Redesigning a minibinder against an SRPBCC family protein

The target was an SRPBCC family protein from a Saprospiraceae bacterium.

Target sequence: MIECSNSIDIQRPLSTVAFYAANPDRAISWYQNIKKVTWLTPRPLQKGSRLLFEARFMGRSMRYTYEVIEYEPKKMLVMEASDGPFPMKTTYRWEQVGPDRTRMTLINAGGNFKWFRKWAIRSMNKANQKDLLQLKRILEAHQRS

Starting binder: MNEEILEALLSSDYDNPDYKLFAIIYYFEETGNEKLKKAMIKTEDEEDSEIKLEKLREWYKSR

Modelled complex:
């Protein structure tokens, strides 16, 4: 199973970054490949929450159910899916690295690749970094209003 | 997975070409398509994902 990790520094307070990024209702605003998120369990987010994600993959819409395995507000969120095309795991980590600067780390794991493993990792890293940049743009734009 | 999926991947527009490349790599890993493997290797020196995709589209059309 491949694992991809990307980090970005966002010039906003820890709580602002962590609560926006952890909120599944906001996922479609910053992920390029997610079309819809549906709560299968009641709000708010907690360990055991289940979310149905609809994404574009392999030229078509794909659905998978993420379950929250671990959630420590402002520190860490771990979600896993077993009903997609392959097992998938997504981890967010947040740390304060300055008074108004937060480092977010996005870790995505999944898929079995043996021939083009390095290319698959590189492609996913590039895609994840673009998503993090979009998140950064959104959160830093609010600072000006 | 069949060639209809590969054609859809190569002819469709995605907002993010890196997700499309990832899906094409996954398609290869599932199918073992040897002609696709050779075409992908020819693009390995290209750093720009959209240019890689354009080269793969050209290969697909000319095969």
């Amino acid at each position: 199973m491949i694992e991809c990790s990307n980090s970005i520094d966002i010039q906003r307070p820890l709580s602002t970054v962590a609560f926006y990024a952890a909120n599944p209702d906001r996922a479609i605003s910053w992920y390029q490949n997610i079309k819809k998120v549906t709560w299968l369990t009641p709000r708010p987010l907690q360990k055991g929450s289940r979310l149905l994600f609809e994404a574009r993959f392999m030229g078509r819409s794909m659905r998978y159910t993420y379950e929250v395995i671990e959630y420590e507000p402002k520190k860490m969120l771990v979600m896993e899916a077993s009903d997609g095309p392959f097992p998938m795991k997504t981890t967010y980590r947040w740390e304060q690295v300055g008074p108004d600067r937060t480092r977010m780390t996005l870790i995505n794991a999944g898929g079995n690749f043996k021939w083009f493993r390095k290319w698959a990792i590189r492609s996913m890293n590039k895609a994840n970094q673009k998503d993090l940049l979009q998140l950064k743009r959104i959160l830093e734009a609010h600072q000006r209003s | 997975m069949n060639e209809e999926i590969l054609e859809a991947l190569l002819s469709s527009d995605y907002d993010n070409p890196d997700y499309k490349l990832f899906a094409i790599i996954y398609y290869f890993e599932e199918t073992g398509n040897e002609k696709l493997k050779k075409a992908m290797i020819k693009t390995e020196d290209e750093e720009d994902s959209e240019i890689k995709l354009e080269k793969l589209r050209e290969w697909y059309k000319s095969r």

All structures and binding effects described here were computed, not measured.

The first step, p.Ile5Ala + p.Asp18Leu + p.Glu44Asp, was predicted to impair binding. The variant could not be placed reliably on the target. In the starting binder, Ile5 had rested on target Met58, Asp18 had formed a salt bridge with target Lys130, and Glu44 had no steady partner. Less hydrophobic bulk or the lost charge pair could have mattered, but the edits could not be separated. The starting sequence remained the working design.

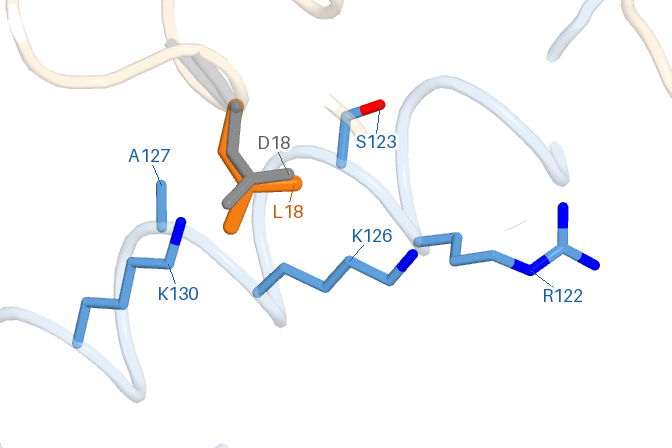
Binder p.Asp18Leu, overlaid on the earlier pose near target Lys126, Ala127 and Lys130, with the old side chain gray, the new one orange and target residues blue. In every panel, a dashed line is a polar contact in that particular model; the text follows the consensus of the predictions, so the two can differ.

Next came p.Met40Ser, which was computed to be unfavorable and was dropped. Met40, in the binder's third helix, had lain against target Phe116 and Trp119, and with serine there was no dependable model of the complex. A short, polar side chain probably could not cover those aromatic rings.

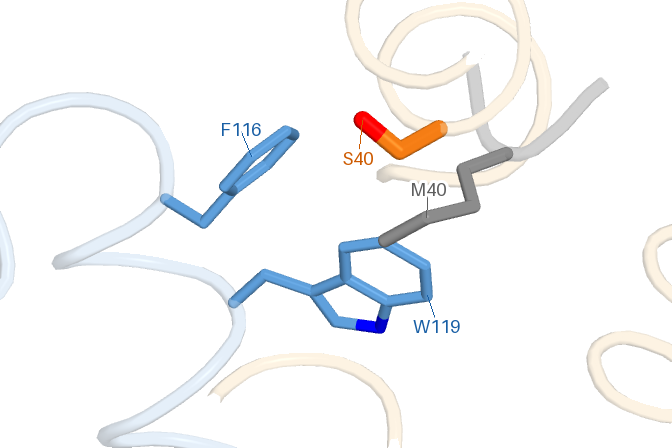
Binder p.Met40Ser beside target Phe116 and Trp119.

With p.Tyr19Trp, in the second helix, predicted affinity was about the same. Tyrosine had packed against target Asn33, Met124 and Ala127 and hydrogen-bonded to target Asp131. Tryptophan kept the packing and added target Phe57 and Phe86, but gave up the hydrogen bond, while binder Phe22 and Ala23 lost touch with Phe57. Gains and losses seem to have cancelled, and tyrosine stayed.

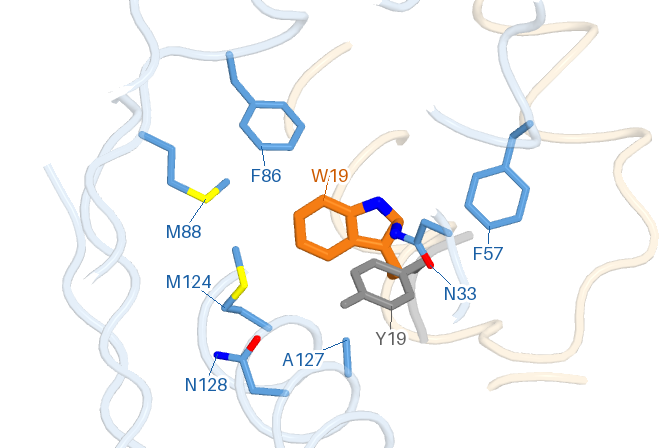
Binder p.Tyr19Trp among target Asn33, Phe57, Phe86, Met124 and Ala127.

At the same position, p.Tyr19Arg was predicted to improve binding greatly. Arginine still lay on target Ala127, but it also hydrogen-bonded to target Asn128 and replaced the hydrogen bond to target Asp131 with a salt bridge. Binder Met1 and Ile5 gained contact with target Phe86. Since tryptophan's extra ring surface had brought no gain, this site probably favored a long, positive side chain that could pair with the aspartate. Arg19 entered the working design.

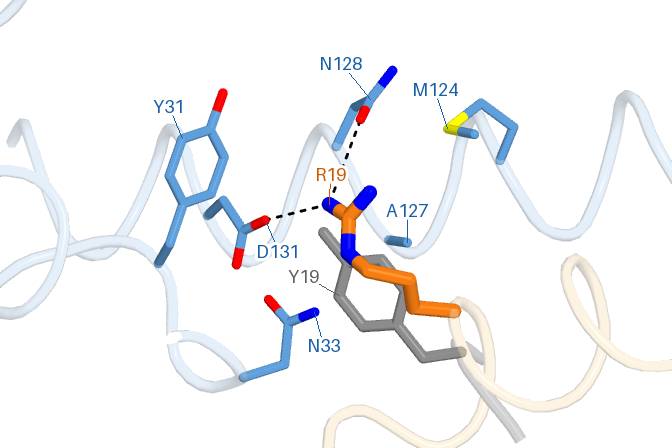
Binder p.Tyr19Arg with target Ala127, Asn128 and Asp131.

Predicted affinity increased with p.Tyr14Gly, and the edit was kept. Tyr14, in the loop after the binder's first helix, had leaned on target Gln32, whereas glycine made no lasting contact. The contacts did not explain the gain, though glycine may have let the loop bend more comfortably.

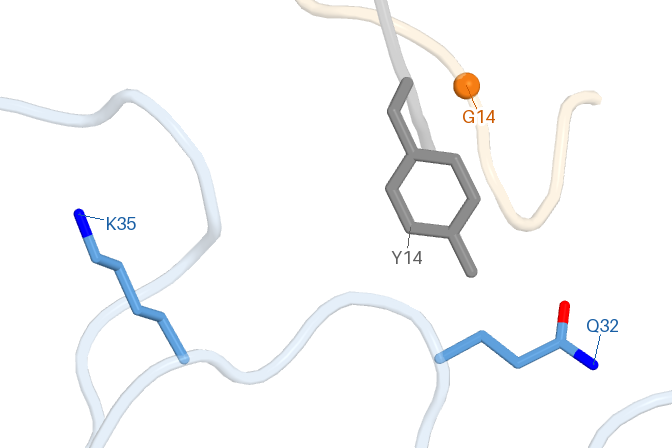
Binder p.Tyr14Gly near target Gln32 and Lys35.

The following step, p.Ala8Gly, was predicted to be very harmful. Ala8, in the first helix, had only grazed target Met62, and glycine only grazed target Phe57 and Met58. The larger change was nearby: binder Met1 and Ile5 left target Phe86, while binder Glu4 and Ser11 found new partners. Glycine tends to weaken helices and may have unsettled this one. Alanine was retained.

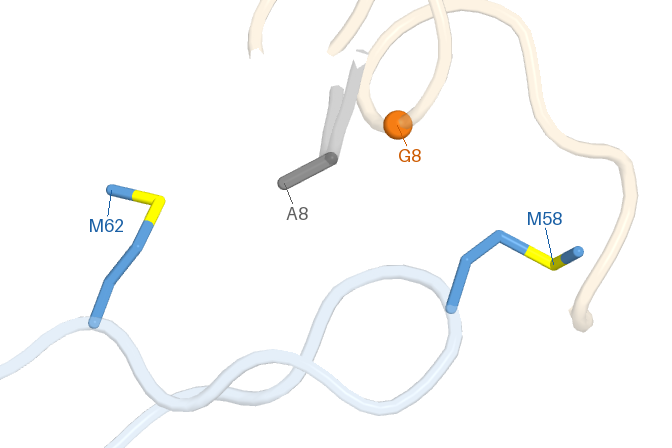
Binder p.Ala8Gly near target Met58 and Met62.

The combination p.Ala8Tyr + p.Tyr27Ile + p.Met40Gln was computed to be strongly unfavorable and was discarded. No trustworthy bound arrangement emerged. The edits put a large ring at the binder's small position 8, removed another that had rested on target Phe86, and offered a polar amide to target Phe116 and Trp119. That last change echoed the serine result, but could not be blamed alone.

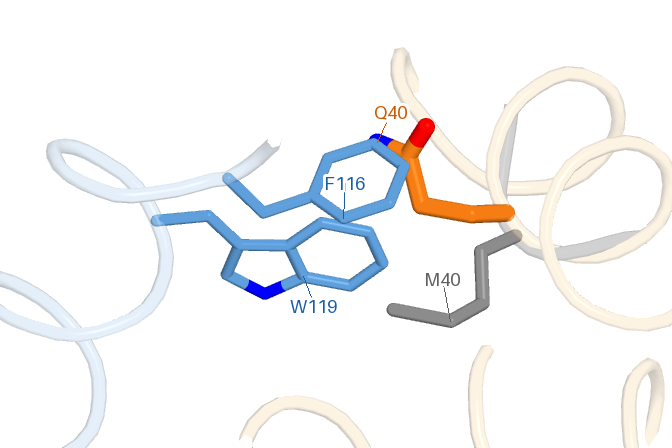
Binder p.Met40Gln, overlaid on the earlier pose beside target Phe116 and Trp119.

For p.Ser12Gly + p.Phe22Trp + p.Met40Leu, predicted affinity was higher, and all three edits were carried forward. Trp22, in the second helix, kept phenylalanine's contacts with target Met88, Phe113, Ala120 and Met124 and traded target Ile2 for Phe86. Leu40 preserved the hydrophobic cover on target Phe116 and Trp119. Gly12 gave up serine's contact with target Phe57, which binder Lys20 now reached. The larger ring plausibly filled its hydrophobic site better, although this step could not assign credit.

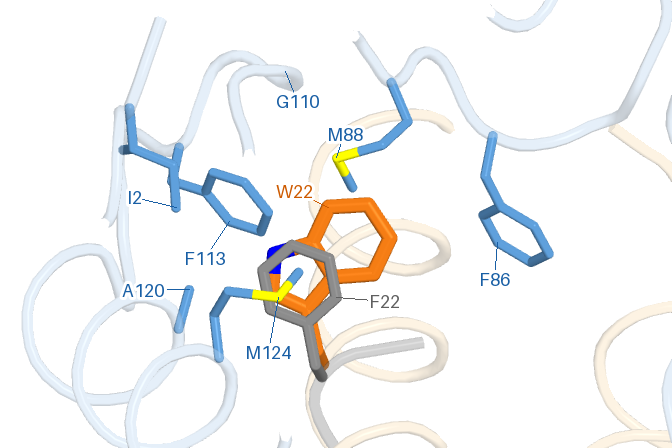
Binder p.Phe22Trp among target Phe86, Met88, Phe113, Ala120 and Met124.

Predicted affinity decreased sharply with p.Glu7Asp + p.Asp13Val + p.Glu29Tyr, which yielded no credible complex and was set aside. Binder Glu7 had paired with target Arg60, and binder Asp13 had been only marginally involved. Glu29, in the second helix, had hydrogen-bonded to the backbone of target Lys114, Trp115 and Phe116. A carboxylate can gather neighboring backbone NH groups in a way tyrosine cannot, making this edit a likely but unproven cause.

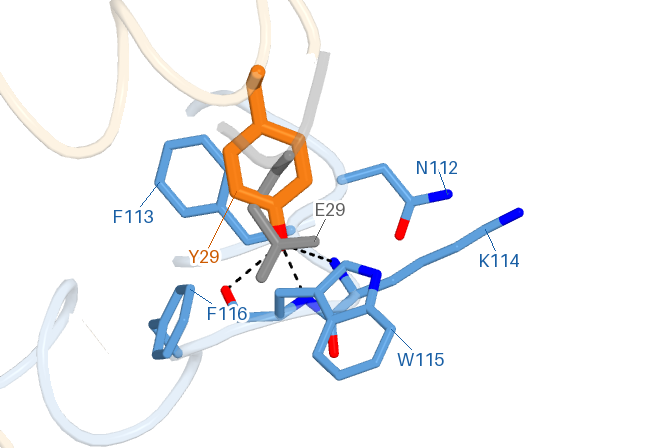
Binder p.Glu29Tyr beside target Phe113, Lys114, Trp115 and Phe116.

The step p.Glu7Arg + p.Leu9Phe + p.Ile41Leu was predicted to impair binding. Reversing the charge at binder position 7 removed the salt bridge with target Arg60. Binder Phe9 met the same target residues as leucine had, Phe57, Met62 and Phe86, and binder Leu41 stayed on target Phe116. Elsewhere, binder Thr43 and Glu44 slipped off target Trp119. The swaps may have shifted the fit while adding little, and none was kept.

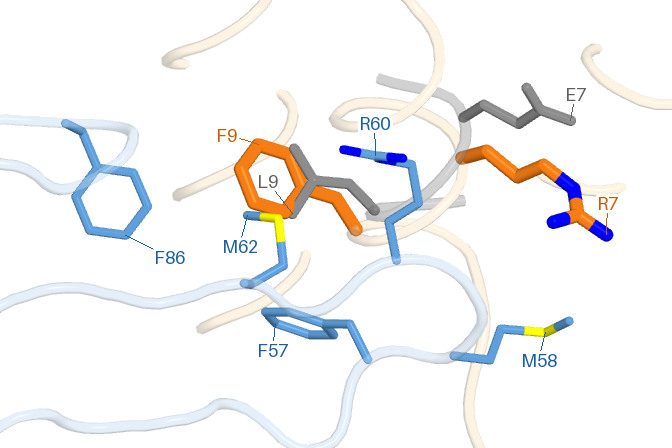
Binder p.Leu9Phe and p.Glu7Arg near target Phe57, Arg60, Met62 and Phe86.

With p.Ser11Asp + p.Asn16Leu + p.Lys37Leu, predicted affinity was lower. Binder loop residue Asn16 had hydrogen-bonded to target Asp131 and the backbone of target Ala127. Leucine, with no polar group on its side chain, lay against target Gln32 and Asn33 instead. Binder Asp11 lost serine's faint contacts, and binder Leu37 covered target Trp115 and Phe116 as lysine had. The lost hydrogen bonds may have contributed, and the working design stood.

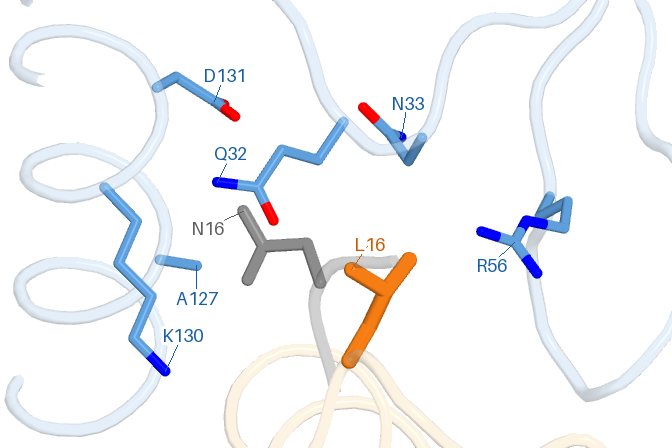
Binder p.Asn16Leu with target Gln32, Asn33, Ala127 and Asp131.

The edit p.Ala23Arg, in the second helix, was predicted to be harmless but no real improvement, so it was not adopted. Both side chains touched target Phe86. Unlike Arg19, this arginine formed no salt bridge, suggesting that the position had room for a charge but little use for it.

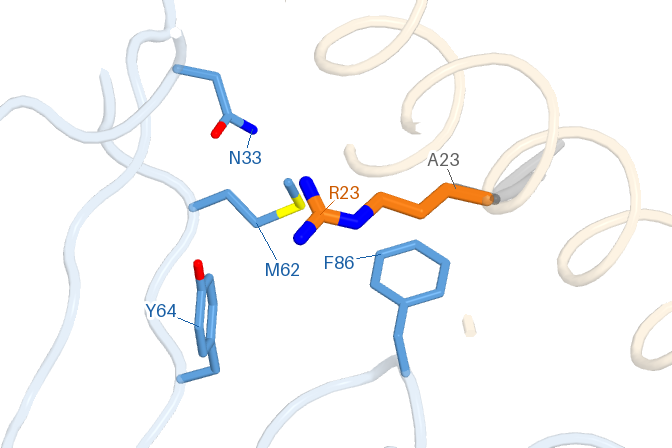
Binder p.Ala23Arg near target Asn33, Met62, Tyr64 and Phe86.

Then p.Gly12Tyr was computed to be unfavorable. Glycine had just brushed target Met58, while tyrosine pressed against target Asn33, Arg56 and Phe57. However, binder Lys20 lost Phe57 and binder Thr43 lost target Trp119. A bulky ring in this loop may have gained its contacts by displacing others, and glycine stayed.

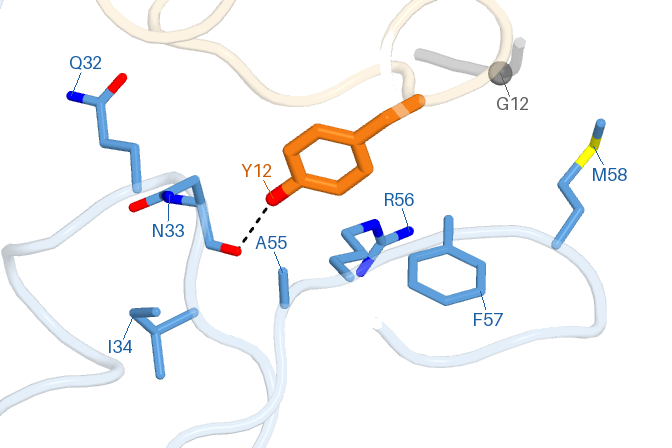
Binder p.Gly12Tyr beside target Asn33, Arg56, Phe57 and Met58.

Predicted affinity was far lower for p.Tyr26Leu + p.Ile41Met + p.Lys52Tyr, and the set was rejected. The variant had no convincing position on the target. Tyr26, in the second helix, had spanned target Phe86, Pro87, Gly111 and Phe113, a surface that leucine was perhaps too small to cover. But the other edits altered the binder residues on target Phe116 and Trp119, so the cause remained uncertain.

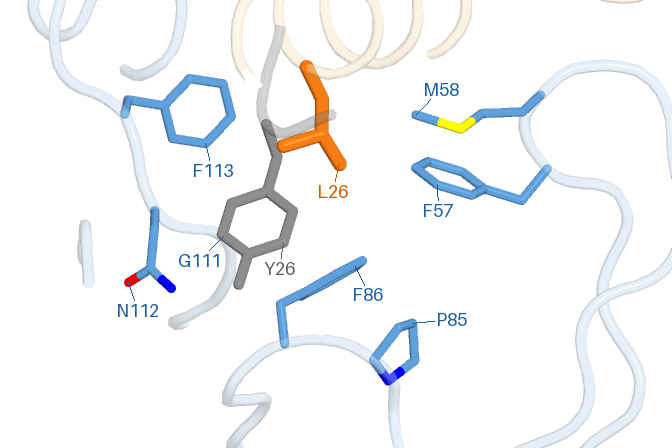
Binder p.Tyr26Leu near target Phe86, Gly111 and Phe113.

On its own, p.Glu44Asp was predicted to be harmful and was left out. By now Glu44, in the third helix, rested on target Trp119, and aspartate had no steady contact. The charge was unchanged, so shorter reach or aspartate's poorer fit in helices was the likelier explanation.

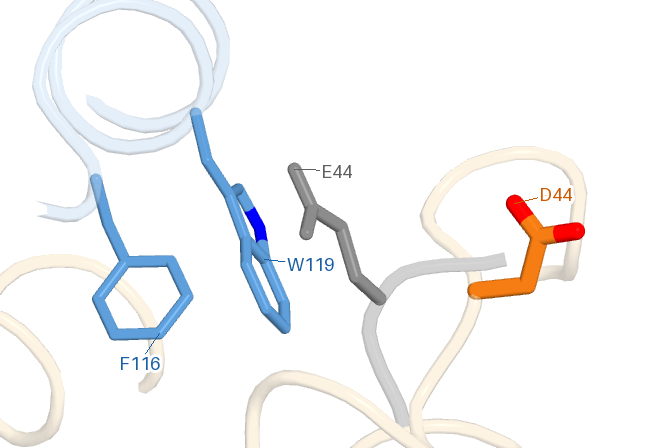
Binder p.Glu44Asp near target Phe116 and Trp119.

The step p.Glu7Lys + p.Asp15Lys + p.Ile41Tyr was predicted to be helpful and became the working design. Binder Lys7 gave up the salt bridge with target Arg60, and binder Lys15 left target Gln32, neither finding a new partner. Binder Tyr41 took over from isoleucine on target Phe116, while binder Ile5 and Ala8 settled onto target Met58. Ring-to-ring packing may have helped, but the contacts did not single out a cause. The Arg60 salt bridge, at least, appeared dispensable.

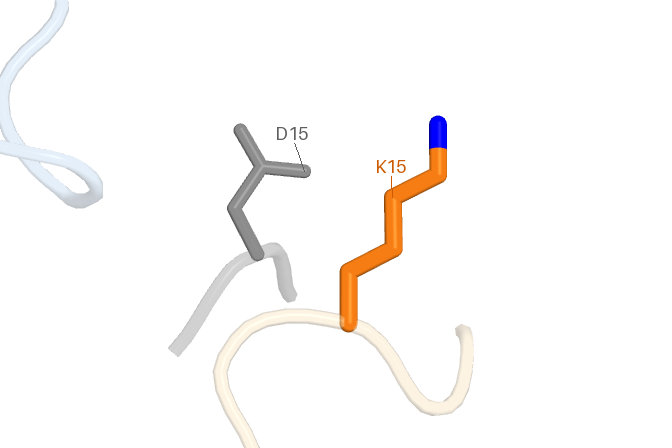
Binder p.Asp15Lys, with the old binder overlaid on the new pose and no target residue near enough to show.

The combination p.Glu4Phe + p.Leu9Ile + p.Ser49Trp was predicted to impair binding severely and was not kept. Its bound position could not be modelled with confidence. Binder Leu9 had packed against target Phe57, whereas binder Glu4 had no steady contact and binder Ser49 only skimmed target Lys126. Crowding by the new rings, or isoleucine's different branching, might have been responsible.

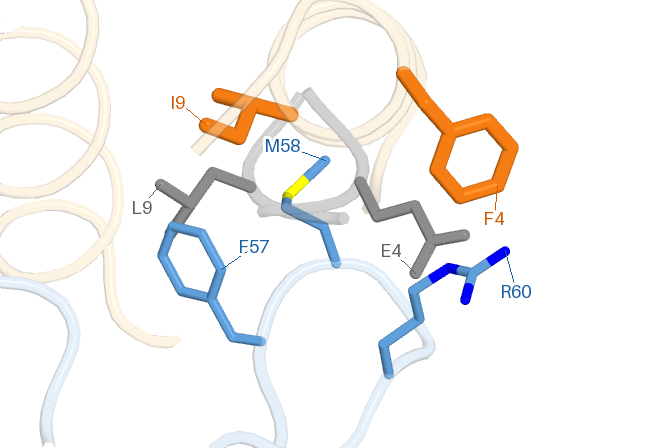
Binder p.Leu9Ile and p.Glu4Phe near target Phe57, Met58 and Arg60.

With the reversion p.Trp22Phe, predicted affinity decreased. Phenylalanine touched all of tryptophan's partners and target Ile2 as well, but binder Ile5 came away from target Met58, Pro85 and Phe86. This isolated one of the three edits adopted together earlier and supported keeping Trp22, whose larger ring may have filled the site more fully and helped seat the first helix.

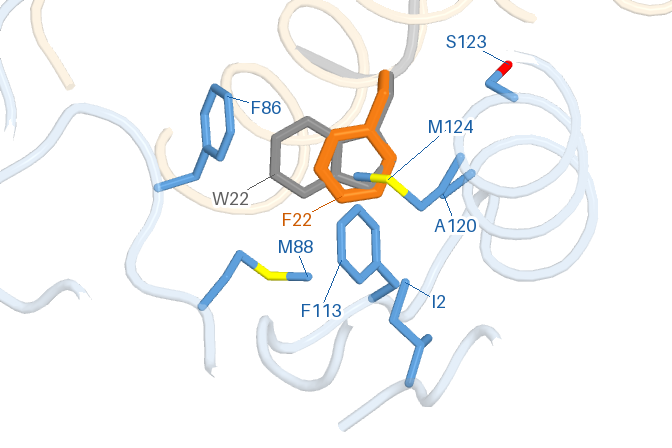
Binder p.Trp22Phe among target Ile2, Phe86, Met88, Phe113, Ala120 and Met124.

For p.Glu4Tyr, predicted affinity was essentially unchanged. Neither side chain at this first-helix position made steady contact with the target, so the ring apparently had nothing to pack against. Glutamate was retained.

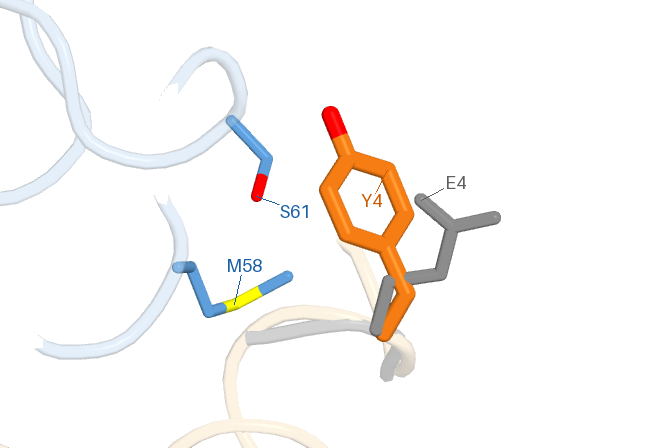
Binder p.Glu4Tyr near target Met58 and Ser61.

The best design carried p.Glu7Lys + p.Ser12Gly + p.Tyr14Gly + p.Asp15Lys + p.Tyr19Arg + p.Phe22Trp + p.Met40Leu + p.Ile41Tyr. Its interface was modelled with confidence, and its predicted affinity was far higher than that of the starting binder.

Final binder: MNEEILKALLSGDGKNPDRKLWAIIYYFEETGNEKLKKALYKTEDEEDSEIKLEKLREWYKSR

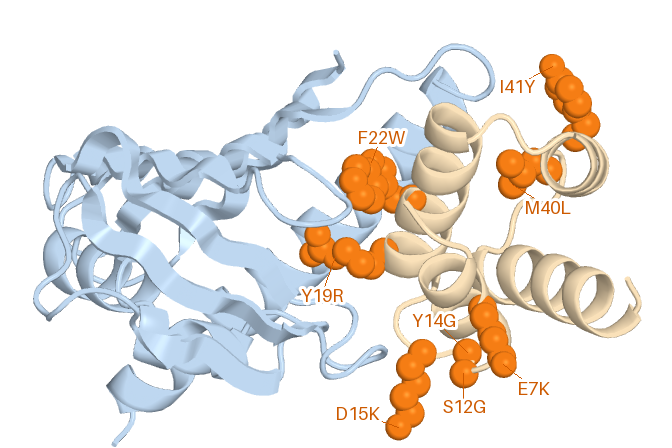
The whole final complex, with the target pale blue, the binder pale orange and side chains that differ from the start as orange spheres.

The predictions favored a binder whose second helix carried the center of the interface. The clearest preferences were arginine at binder position 19, paired with target Asp131, and tryptophan at 22, against target Phe86, Met88, Phe113, Ala120 and Met124. The models also supported keeping binder Tyr26 on target Phe86 and Phe113, and binder Glu29 on the backbone of target Lys114 to Phe116, though neither was edited alone.

On one flank, target Phe116 and Trp119 were best served in the predictions by a hydrophobic leucine or methionine at binder position 40 and glutamate rather than aspartate at 44, with tyrosine at 41 a less certain preference. On the other, binder Met1, Ile5, Ala8 and Leu9 covered target Phe57, Met58, Pro85 and Phe86, followed by a loop where glycine fared better than tyrosine at 12 and 14. The predictions argued against glycine at 8 within the first helix and polar side chains at 40, and gave no reward for extra bulk at 4 or 23.